# A nanobody against a Rhodobacterales L,D-transpeptidase

An asparagine on a β-strand is the most distinctive residue of this site on an L,D-transpeptidase from Rhodobacterales. Several consecutive CDR2 residues of the starting nanobody hydrogen-bond to it, while CDR1 and CDR3 rest on largely nonpolar side chains of nearby strands. All structures and effects described here come from computational prediction and comparison, and none is measured.

Target sequence: MDEIIIAVVDKSDQKLHLYENGLKKYSWEVSTARKGKVTPTGTWNAQWLSKHHKSSIYNNAPMPYSIFYHGNFAIHGTDQISRLGMPASSGCVRLHPENAAVLYAMVEQVGKSNFAVRVID

Starting nanobody: QVQLVESGGGLVQAGGSLRLSCAASGSISDILITGWYRQAPGKQRELVATIIAPSGIKYADSVKGRFTISRDNAKNTVYLQMNSLKPEDTAVYYCRHSILRDLEFEDYWGQGTQVTVSS

Computed backbone of the complex, before any changes:
Amino acid sequence: MDEIIIAVVDKSDQKLHLYENGLKKYSWEVSTARKGKVTPTGTWNAQWLSKHHKSSIYNNAPMPYSIFYHGNFAIHGTDQISRLGMPASSGCVRLHPENAAVLYAMVEQVGKSNFAVRVID
Amino acid sequence: QVQLVESGGGLVQAGGSLRLSCAASGSISDILITGWYRQAPGKQRELVATIIAPSGIKYADSVKGRFTISRDNAKNTVYLQMNSLKPEDTAVYYCRHSILRDLEFEDYWGQGTQVTVSS
């Protein structure tokens, strides 16, 4: 049976709600863009995945379990765990590394075309 | 609150083509999952094709290469182009739209349109 995974990033609550076939499975804290930066609203499929990604824009900063969905915007793990639940990024959606690993594995299993990210205010 | 109206079904000879339409009563640009399902007599309803917004498309293996799903947001309509039809494609075809509102999915189904493929 093919699975459909939807990640809804709610910027007002700093949470990612993960749905598997329309049923909410997880609700995780995130960090989206801090004041002066933007995490764009919209809906996208996954474009490419990079498990051990390093940011070429931010001096090779680690972005474990990166799921790129819109240009340079990705959902990825972070070692700045104390900042989760508050806006702290330059635009990406940061997750606890354990949660990023779970999401990454789910997206690998279902395929990029069976996954969408929806970012809302 | 969203109403779906299917059309385009009918009787067609094997090898022929049909185009199904699913018109929605409101904008479909916010729909996260839209697709076509079918149910043959005595069988369970099965997935035929889906669009997972904005552009993720998947097909059942049995129809891949023969059927094409598309959407026209300006007309609030989703289509299923069915080519090279076979008798085993005979079924009632249903469209489905899933909308996320207030962090809950709302599913809407059409009434179904009969497709009959004669040998």
């Amino acid at each position: 049976m093919d699975e459909i995974i939807i990640a809804v990033v709610d910027k007002s609550d700093q949470k990612l709600h993960l749905y598997e076939n329309g049923l909410k499975k997880y609700s995780w804290e995130v960090s989206t863009a801090r004041k002066g930066k933007v995490t764009p609203t919209g809906t996208w499929n996954a474009q490419w995945l990079s498990k051990h990604h390093k940011s070429s824009i931010y001096n090779n900063a680690p972005m474990p379990y990166s799921i790129f969905y819109h240009g340079n915007f990705a959902i990825h793990g972070t070692d700045q765990i104390s900042r989760l639940g508050m806006p702290a990024s330059s635009g990406c959606v940061r997750l606890h590394p354990e949660n990023a690993a779970v999401l990454y594995a789910m997206v690998e299993q279902v395929g990029k075309s069976n996954f969408a990210v929806r970012v809302i205010d | 609150q969203v109403q779906l109206v299917e059309s385009g079904g009918g009787l067609v000879q094997a090898g022929g083509s049909l185009r199904l339409s699913c018109a929605a009563s409101g904008s479909i640009s916010d729909i996260l999952i839209t697709g076509w399902y079918r149910q043959a007599p005595g069988k369970q309803r099965e997935l035929v094709a889906t669009i997972i917004a904005p552009s993720g498309i998947k097909y059942a293996d049995s129809v891949k290469g023969r059927f094409t799903i598309s959407r026209d947001n300006a007309k609030n309509t989703v289509y299923l182009q069915m080519n090279s039809l076979k008798p085993e494609d005979t079924a009632v075809y249903y469209c489905r739209h899933s909308i996320l509102r207030d962090l809950e999915f709302e599913d809407y189904w059409g009434q179904g349109t009969q497709v009959t493929v004669s040998s």

Numbering runs sequentially along each chain rather than following an antibody scheme, making the asparagine target Asn45. Substitutions always belong to the binder. Each mutant is built on and compared with the parent, the best design up to that point.

## 1. Positions 32, 54 and 57

Together, L32K, P54L and I57F are predicted to weaken binding greatly. In the parent, CDR1 Leu32 lies against target Arg118, CDR2 Pro54 covers target Thr43, Trp44 and Asn45, and Ile57 grazes target Ser113. The mutant cannot be placed reliably, so its contacts are unknown. A lysine near an arginine may be repelled, and removing proline may loosen CDR2.

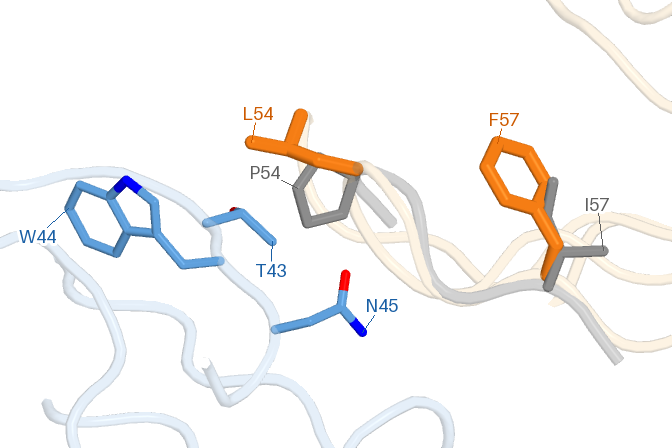
P54L and I57F near target Thr43, Trp44 and Asn45, with old side chains in gray, new ones in orange and target residues in blue. Throughout, dashed lines are the polar contacts of just the one model drawn; the discussion ignores those that don't recur across predictions.

## 2. Positions 52, 55, 100 and 106

With I52L, S55T, L100F and E106K, predicted binding is essentially unchanged, and the parent stays. In CDR2, Leu52 keeps the isoleucine's contacts with target Ile4, Asn114 and Asn45 and adds Ile6, Phe115 and Ala116. Thr55, a hydroxyl residue like serine, retains the hydrogen bonds to target Asn45. In CDR3, Phe100 extends from target Val8 to Tyr19, but binder Leu103 leaves target His17, which may offset the gains. Position 106 makes no lasting contact with either charge.

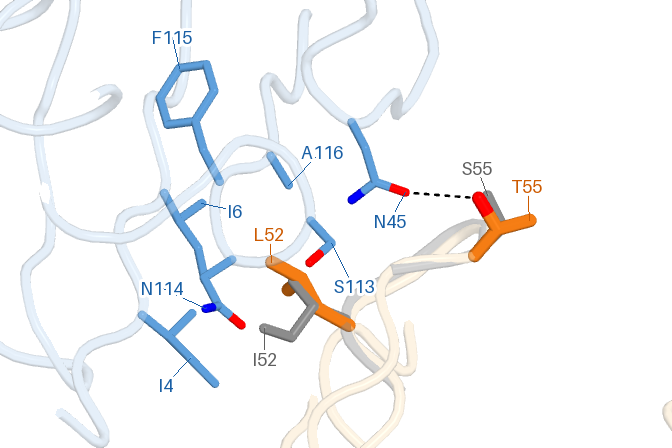
I52L and S55T with target Ile4, Ile6, Asn45 and Ser113 to Ala116.

## 3. Positions 55 and 103

The pair S55H and L103E is strongly disfavored by the calculation. The parent's Ser55 hydrogen-bonds to target Asn45, while CDR3 Leu103 leans on target His17 and bonds through its backbone to Tyr19. No dependable complex emerges for the mutant. Histidine may be too bulky for the CDR2 turn, and glutamate may be unwelcome near target Asp10.

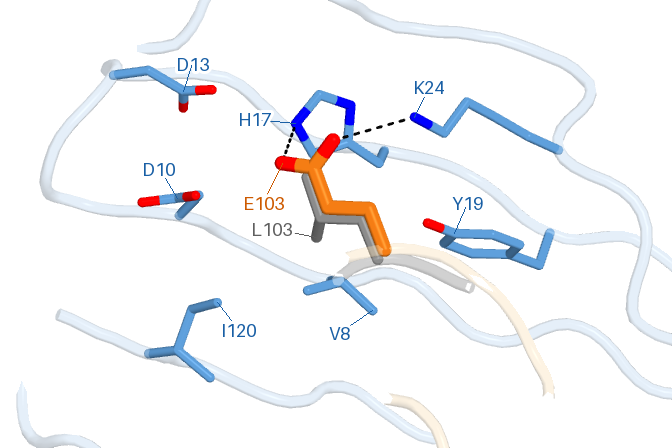
L103E among target Val8, Asp10, His17, Tyr19 and neighboring residues.

## 4. Positions 52, 103 and 104

Combining I52L, L103F and E104D leaves the modelled interface about as good as the parent's, and none is kept. Leu52 again broadens its footprint. Phe103 preserves the contacts with target His17 and Tyr19 and also reaches Val8, Asp10 and Ile120, while the shorter Asp104 loses a faint touch on Tyr19. An aromatic ring apparently fits at 103, but extra contacts need not bring a predicted gain.

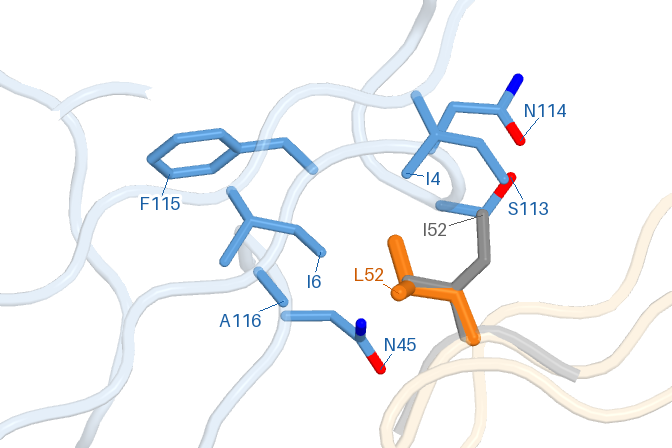
I52L beside target Ile4, Ile6, Asn45 and Ser113 to Ala116.

## 5. Positions 33, 52 and 53

The set I33L, I52L and A53G is predicted to strengthen binding, and this mutant becomes the parent. Leu52 spreads over target Ile6, Phe115 and Ala116 as before. CDR1 Leu33 meets target Ile4 more lightly than isoleucine did, and Gly53 exchanges alanine's backbone hydrogen bond to target Asn45 for slight contact with Thr43 and Asn45. Since I52L also appears in the neutral mutants, its companions probably matter here. Glycine may let CDR2 settle more comfortably, although the contacts do not show this.

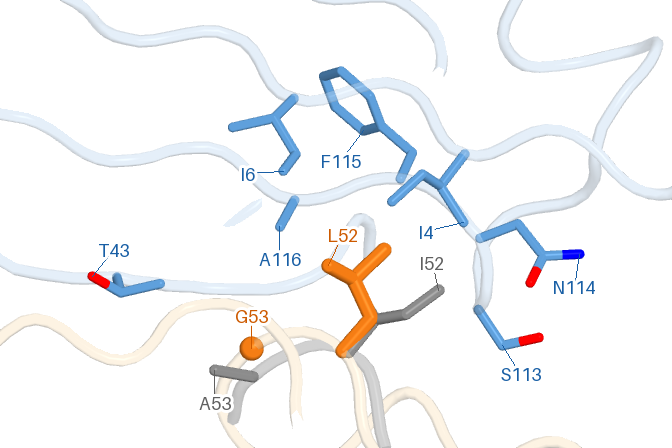
I52L and A53G with target Ile4, Ile6, Thr43 and Ser113 to Ala116.

## 6. Positions 55, 57 and 105

Predicted binding is much weaker with S55R, I57S and F105Y. Arg55 keeps the backbone hydrogen bond to target Asn45 but loses the one made by serine's side chain. Ser57 still skims target Ser113, and CDR3 Tyr105 covers target Ile6, Tyr19 and Gly22 just as phenylalanine does. The missing bond is the visible defect, though tyrosine's hydroxyl could also be costly on this nonpolar patch.

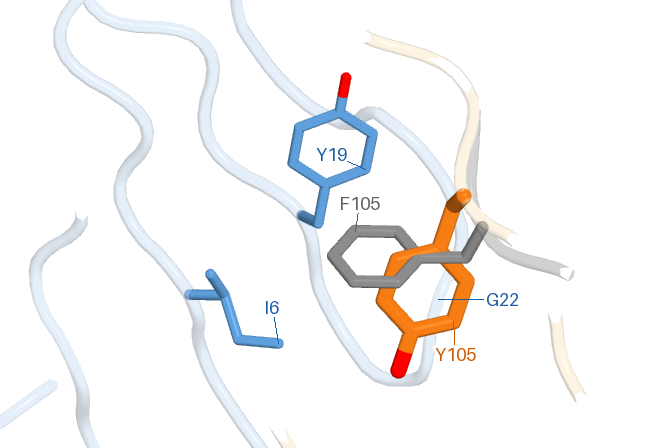
F105Y against target Ile6, Tyr19 and Gly22.

## 7. Positions 32 and 58

The modelled interface improves with L32I and K58R, and both are carried forward. Ile32 holds the leucine's contacts with target Ile6 and Arg118 and adds Thr43, suggesting that a β-branched side chain suits the space between these strands. CDR2 Arg58 stays against target Asp2 but lacks lysine's salt bridge. The contacts thus point toward position 32, without separating the two effects.

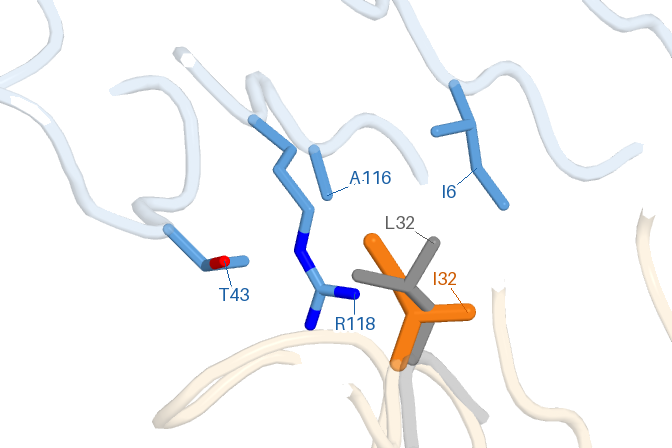
L32I among target Ile6, Thr43, Ala116 and Arg118.

## 8. Positions 32 and 105

I32V with F105G is predicted to impair binding severely. Both remove nonpolar bulk. Val32 still reaches target Ile6 but no longer Thr43 or Arg118, and Gly105 gives up the ring's hold on target Ile6 and Tyr19. Binder Leu100 picks up target Tyr19 and binder Leu103 picks up Val8, apparently too little to compensate.

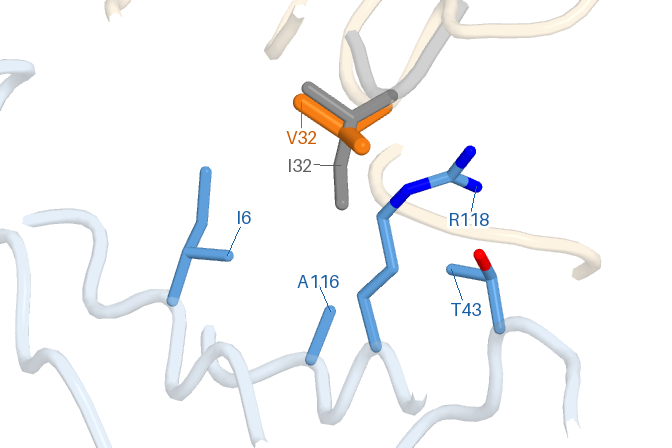
I32V with target Ile6, Thr43, Ala116 and Arg118.

## 9. Positions 54, 55, 57 and 105

The modelled interface deteriorates sharply under P54R, S55T, I57L and F105K. Arg54 remains on target Thr43 and Trp44, trading proline's contact with Asn45 for hydrogen bonds to Thr43 and Asn45, while binder Gly56 loses its bond to Asn45. Thr55 and Leu57 behave like their predecessors. Lys105 abandons target Ile6 and Tyr19 and only brushes Gly22, as might be expected of a charge on a nonpolar surface.

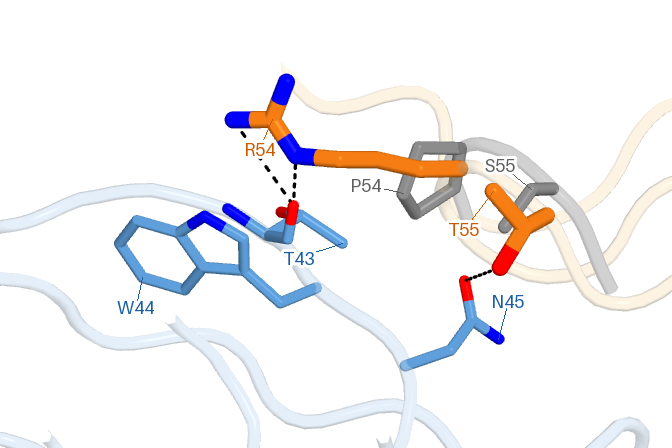
P54R and S55T along target Thr43, Trp44 and Asn45.

## 10. Positions 52 and 105

L52S and F105I together are heavily disfavored by the calculation. Ser52 keeps the backbone bond to target Asn45 but vacates the patch formed by Ile4, Ile6 and Asn114 to Ala116. Binder Pro54 and Ser55 also lose part of their grip on Asn45, so leucine may help seat the whole loop. Ile105 meets target Tyr19 and Gly22 but falls short of Ile6.

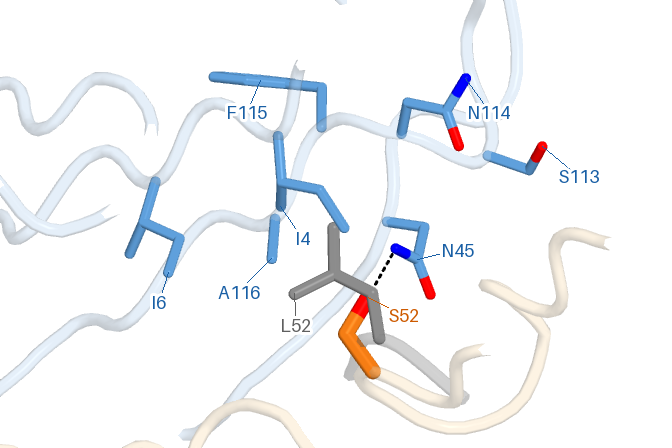
L52S facing target Ile4, Ile6, Asn45 and Ser113 to Ala116.

## 11. Positions 28, 34, 98 and 103

I28V, T34V, S98L and L103I are jointly predicted to improve binding, giving a new parent. CDR3 Leu98 lies against target Gly22, where serine made no stable contact, and binder Phe105 gains target Val8. A glycine leaves its backbone exposed, which plausibly suits a larger nonpolar partner. Ile103 preserves the interactions with target His17 and Tyr19. CDR1 positions 28 and 34 stay clear of the target, so any contribution from them is presumably indirect.

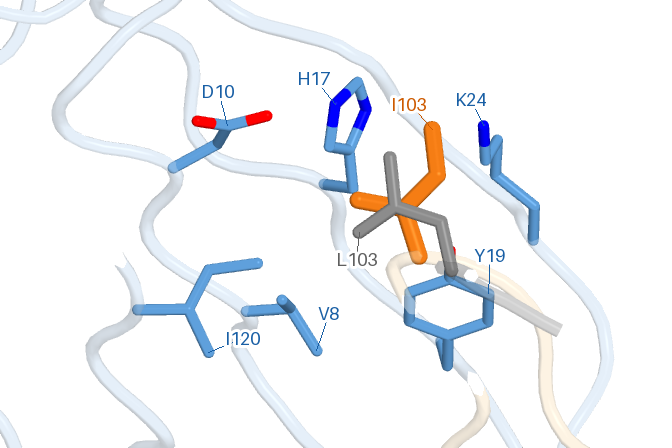
L103I with target Val8, Asp10, His17, Tyr19, Lys24 and Ile120.

## 12. Positions 33, 53, 103 and 104

With L33I, G53A, I103L and E104R, predicted binding is weaker. Ile33 loosens its contact with target Ile4, while Ala53 regains the backbone bond to Asn45. Leu103 adds target Val8 but loses its bond to Tyr19, and Arg104 drifts from that tyrosine. Binder Leu98 and Phe105 also lose target Gly22 and Val8, respectively. Backbone bonds from binder Asp30, Ile31 and Leu100 to target Arg118 replace the parent's salt bridge from Asp30, and seemingly do not offset these losses.

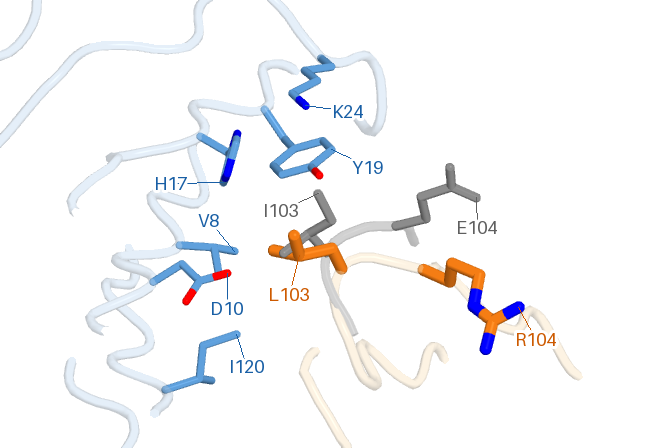
I103L and E104R near target Val8, Asp10, His17, Tyr19, Lys24 and Ile120.

## 13. Positions 31 and 54

I31V and P54E are predicted to weaken binding. CDR1 position 31 makes no persistent contact before or after. Glu54 gains a backbone bond to target Asn45 but leaves Thr43 and Trp44, and binder Ser55 loses its side-chain bond to Asn45. Proline therefore seems to supply both a nonpolar surface and a shape that positions its neighbor.

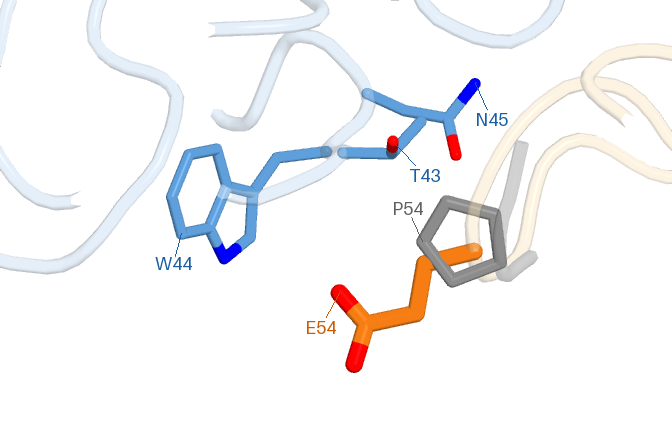
P54E beside target Thr43, Trp44 and Asn45.

## 14. Positions 30, 33, 55 and 104

The mutant carrying D30E, L33P, S55Y and E104P is strongly disfavored by the calculation. In the parent, these positions provide the salt bridge to target Arg118, contact with Ile4, hydrogen bonds to Asn45 and a light touch on Tyr19, respectively. The mutant's placement is too uncertain to interpret. The prolines may distort CDR1 and CDR3, and tyrosine may crowd CDR2.

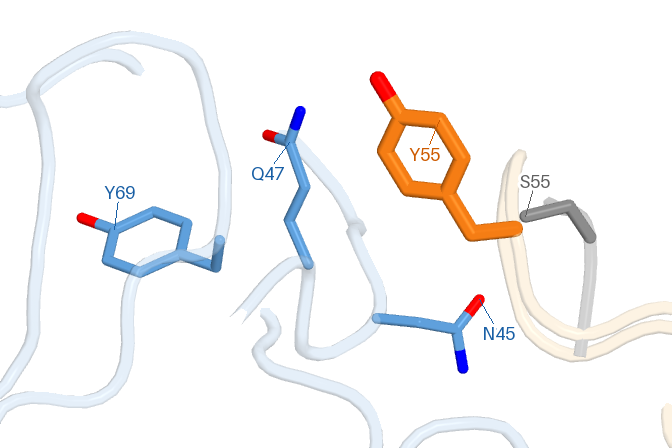
S55Y near target Asn45, Gln47 and Tyr69.

## 15. Positions 56 and 100

G56A with L100M is predicted to impair binding greatly. Ala56 keeps glycine's backbone bond to target Asn45 and now presses on Asn45 and Ser113. Met100 adds target Ile120 to leucine's Val8 and Arg118, and binder Arg58 gains a salt bridge to target Asp2 and a hydrogen bond to Asn114. These gains do not explain the outcome. Possibly the turn needs a backbone conformation that only glycine adopts easily.

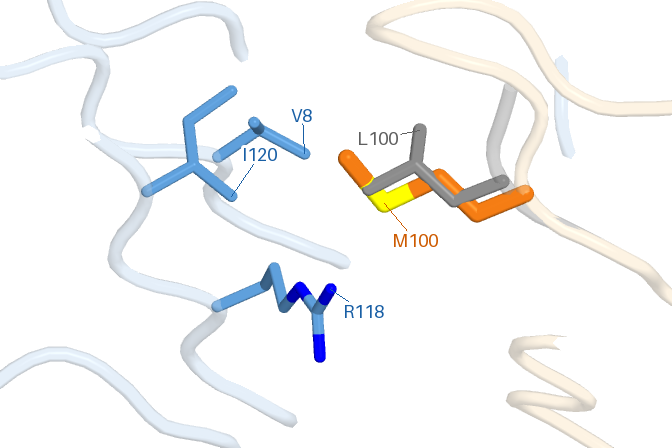
L100M against target Val8, Arg118 and Ile120.

## 16. Positions 55 and 56

Predicted binding is far weaker with S55V and G56F. Val55 has no hydroxyl and retains only marginal contact with target Asn45. Phe56 lies against target Asn45 and Ser113, and both positions lose their hydrogen bonds. Nonpolar bulk appears to be a poor replacement for polar pairing along this strand.

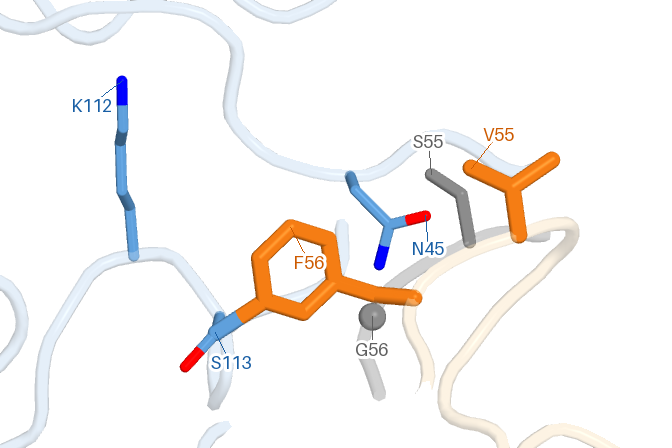
S55V and G56F with target Asn45, Lys112 and Ser113.

## 17. Positions 53, 55, 57 and 98

Under G53A, S55T, I57K and L98S, the modelled interface deteriorates markedly. Ala53 bonds to target Asn45 through its backbone, Thr55 preserves serine's bonds, and Lys57 remains peripheral at target Ser113. Ser98 loses target Gly22, and binder Phe105 loses Val8. As in mutant 12, which shares G53A, backbone bonds to target Arg118 replace the salt bridge from binder Asp30. Alanine may shift the binder slightly, although its effect is not isolated.

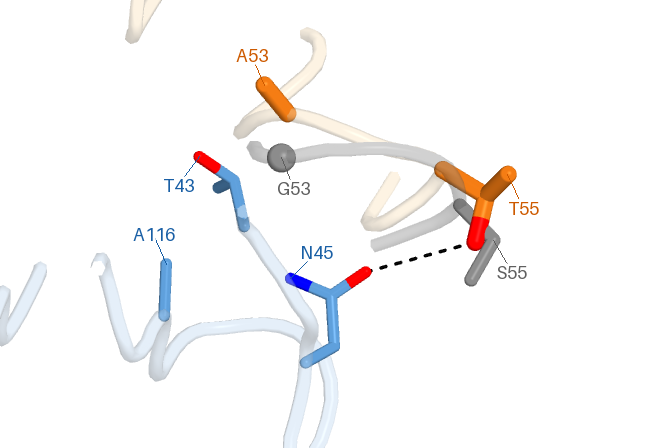
G53A and S55T beside target Thr43, Asn45 and Ala116.

## 18. Positions 53, 56, 100 and 103

G53T, G56P, L100I and I103L are predicted to weaken binding substantially. Pro56 meets target Asn45 and Ser113 but, lacking an amide hydrogen, cannot donate a backbone bond. Binder Leu52 and Ser55 lose their backbone bonds to Asn45 too, and Leu52 leaves target Ile6. Ile100 stays on target Val8 and exchanges Arg118 for Ile6, while Thr53 and Leu103 match their predecessors' contacts. Disruption of CDR2 is the likeliest explanation.

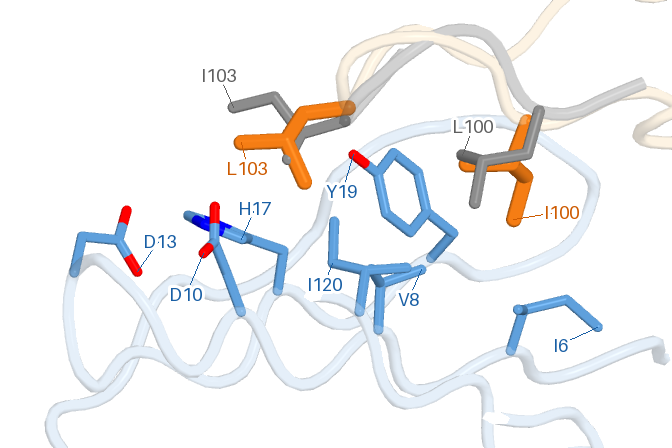
L100I and I103L among target Ile6, Val8, His17, Tyr19 and neighboring residues.

## The best design and what the target favors

Mutant 11 is the best overall, with a confidently modelled interface and much stronger predicted binding than the starting nanobody. It carries I28V, L32I, L33L's predecessor replaced through I33L, T34V, I52L, A53G, K58R, S98L and L103I.

Final nanobody: QVQLVESGGGLVQAGGSLRLSCAASGSVSDIILVGWYRQAPGKQRELVATILGPSGIRYADSVKGRFTISRDNAKNTVYLQMNSLKPEDTAVYYCRHLILRDIEFEDYWGQGTQVTVSS

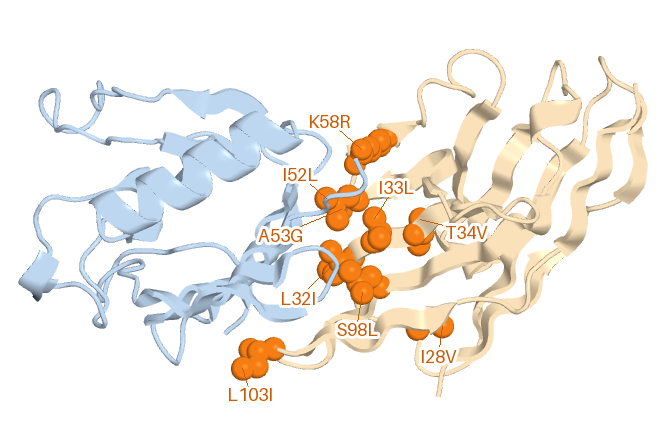
The final complex, with the target in pale blue, the binder in pale orange and side chains differing from the start as orange spheres.

The predictions favor a compact CDR2 turn against target Asn45, with glycine at binder position 53, proline at 54 over target Thr43 and Trp44, a small hydroxyl residue at 55 and glycine at 56. Binder Leu52 supports this turn by covering target Ile4, Ile6 and Asn114 to Ala116.

Elsewhere they favor mostly nonpolar side chains. In CDR1, Ile32 meets target Ile6 and Arg118 and Leu33 meets Ile4, with Asp30 supplying a salt bridge to Arg118. In CDR3, Leu98 covers target Gly22, Leu100 spans Val8 and Arg118, Ile103 meets His17 and Tyr19, and Phe105 covers Ile6, Val8, Tyr19 and Gly22.

The calculation disfavors every mutant that replaces binder Pro54, Gly56 or Phe105, puts a bulky or nonpolar residue at 55, shrinks 32 or 52, or brings a charge to 32 or 103. Because substitutions always come in groups, these patterns are more secure than any single attribution.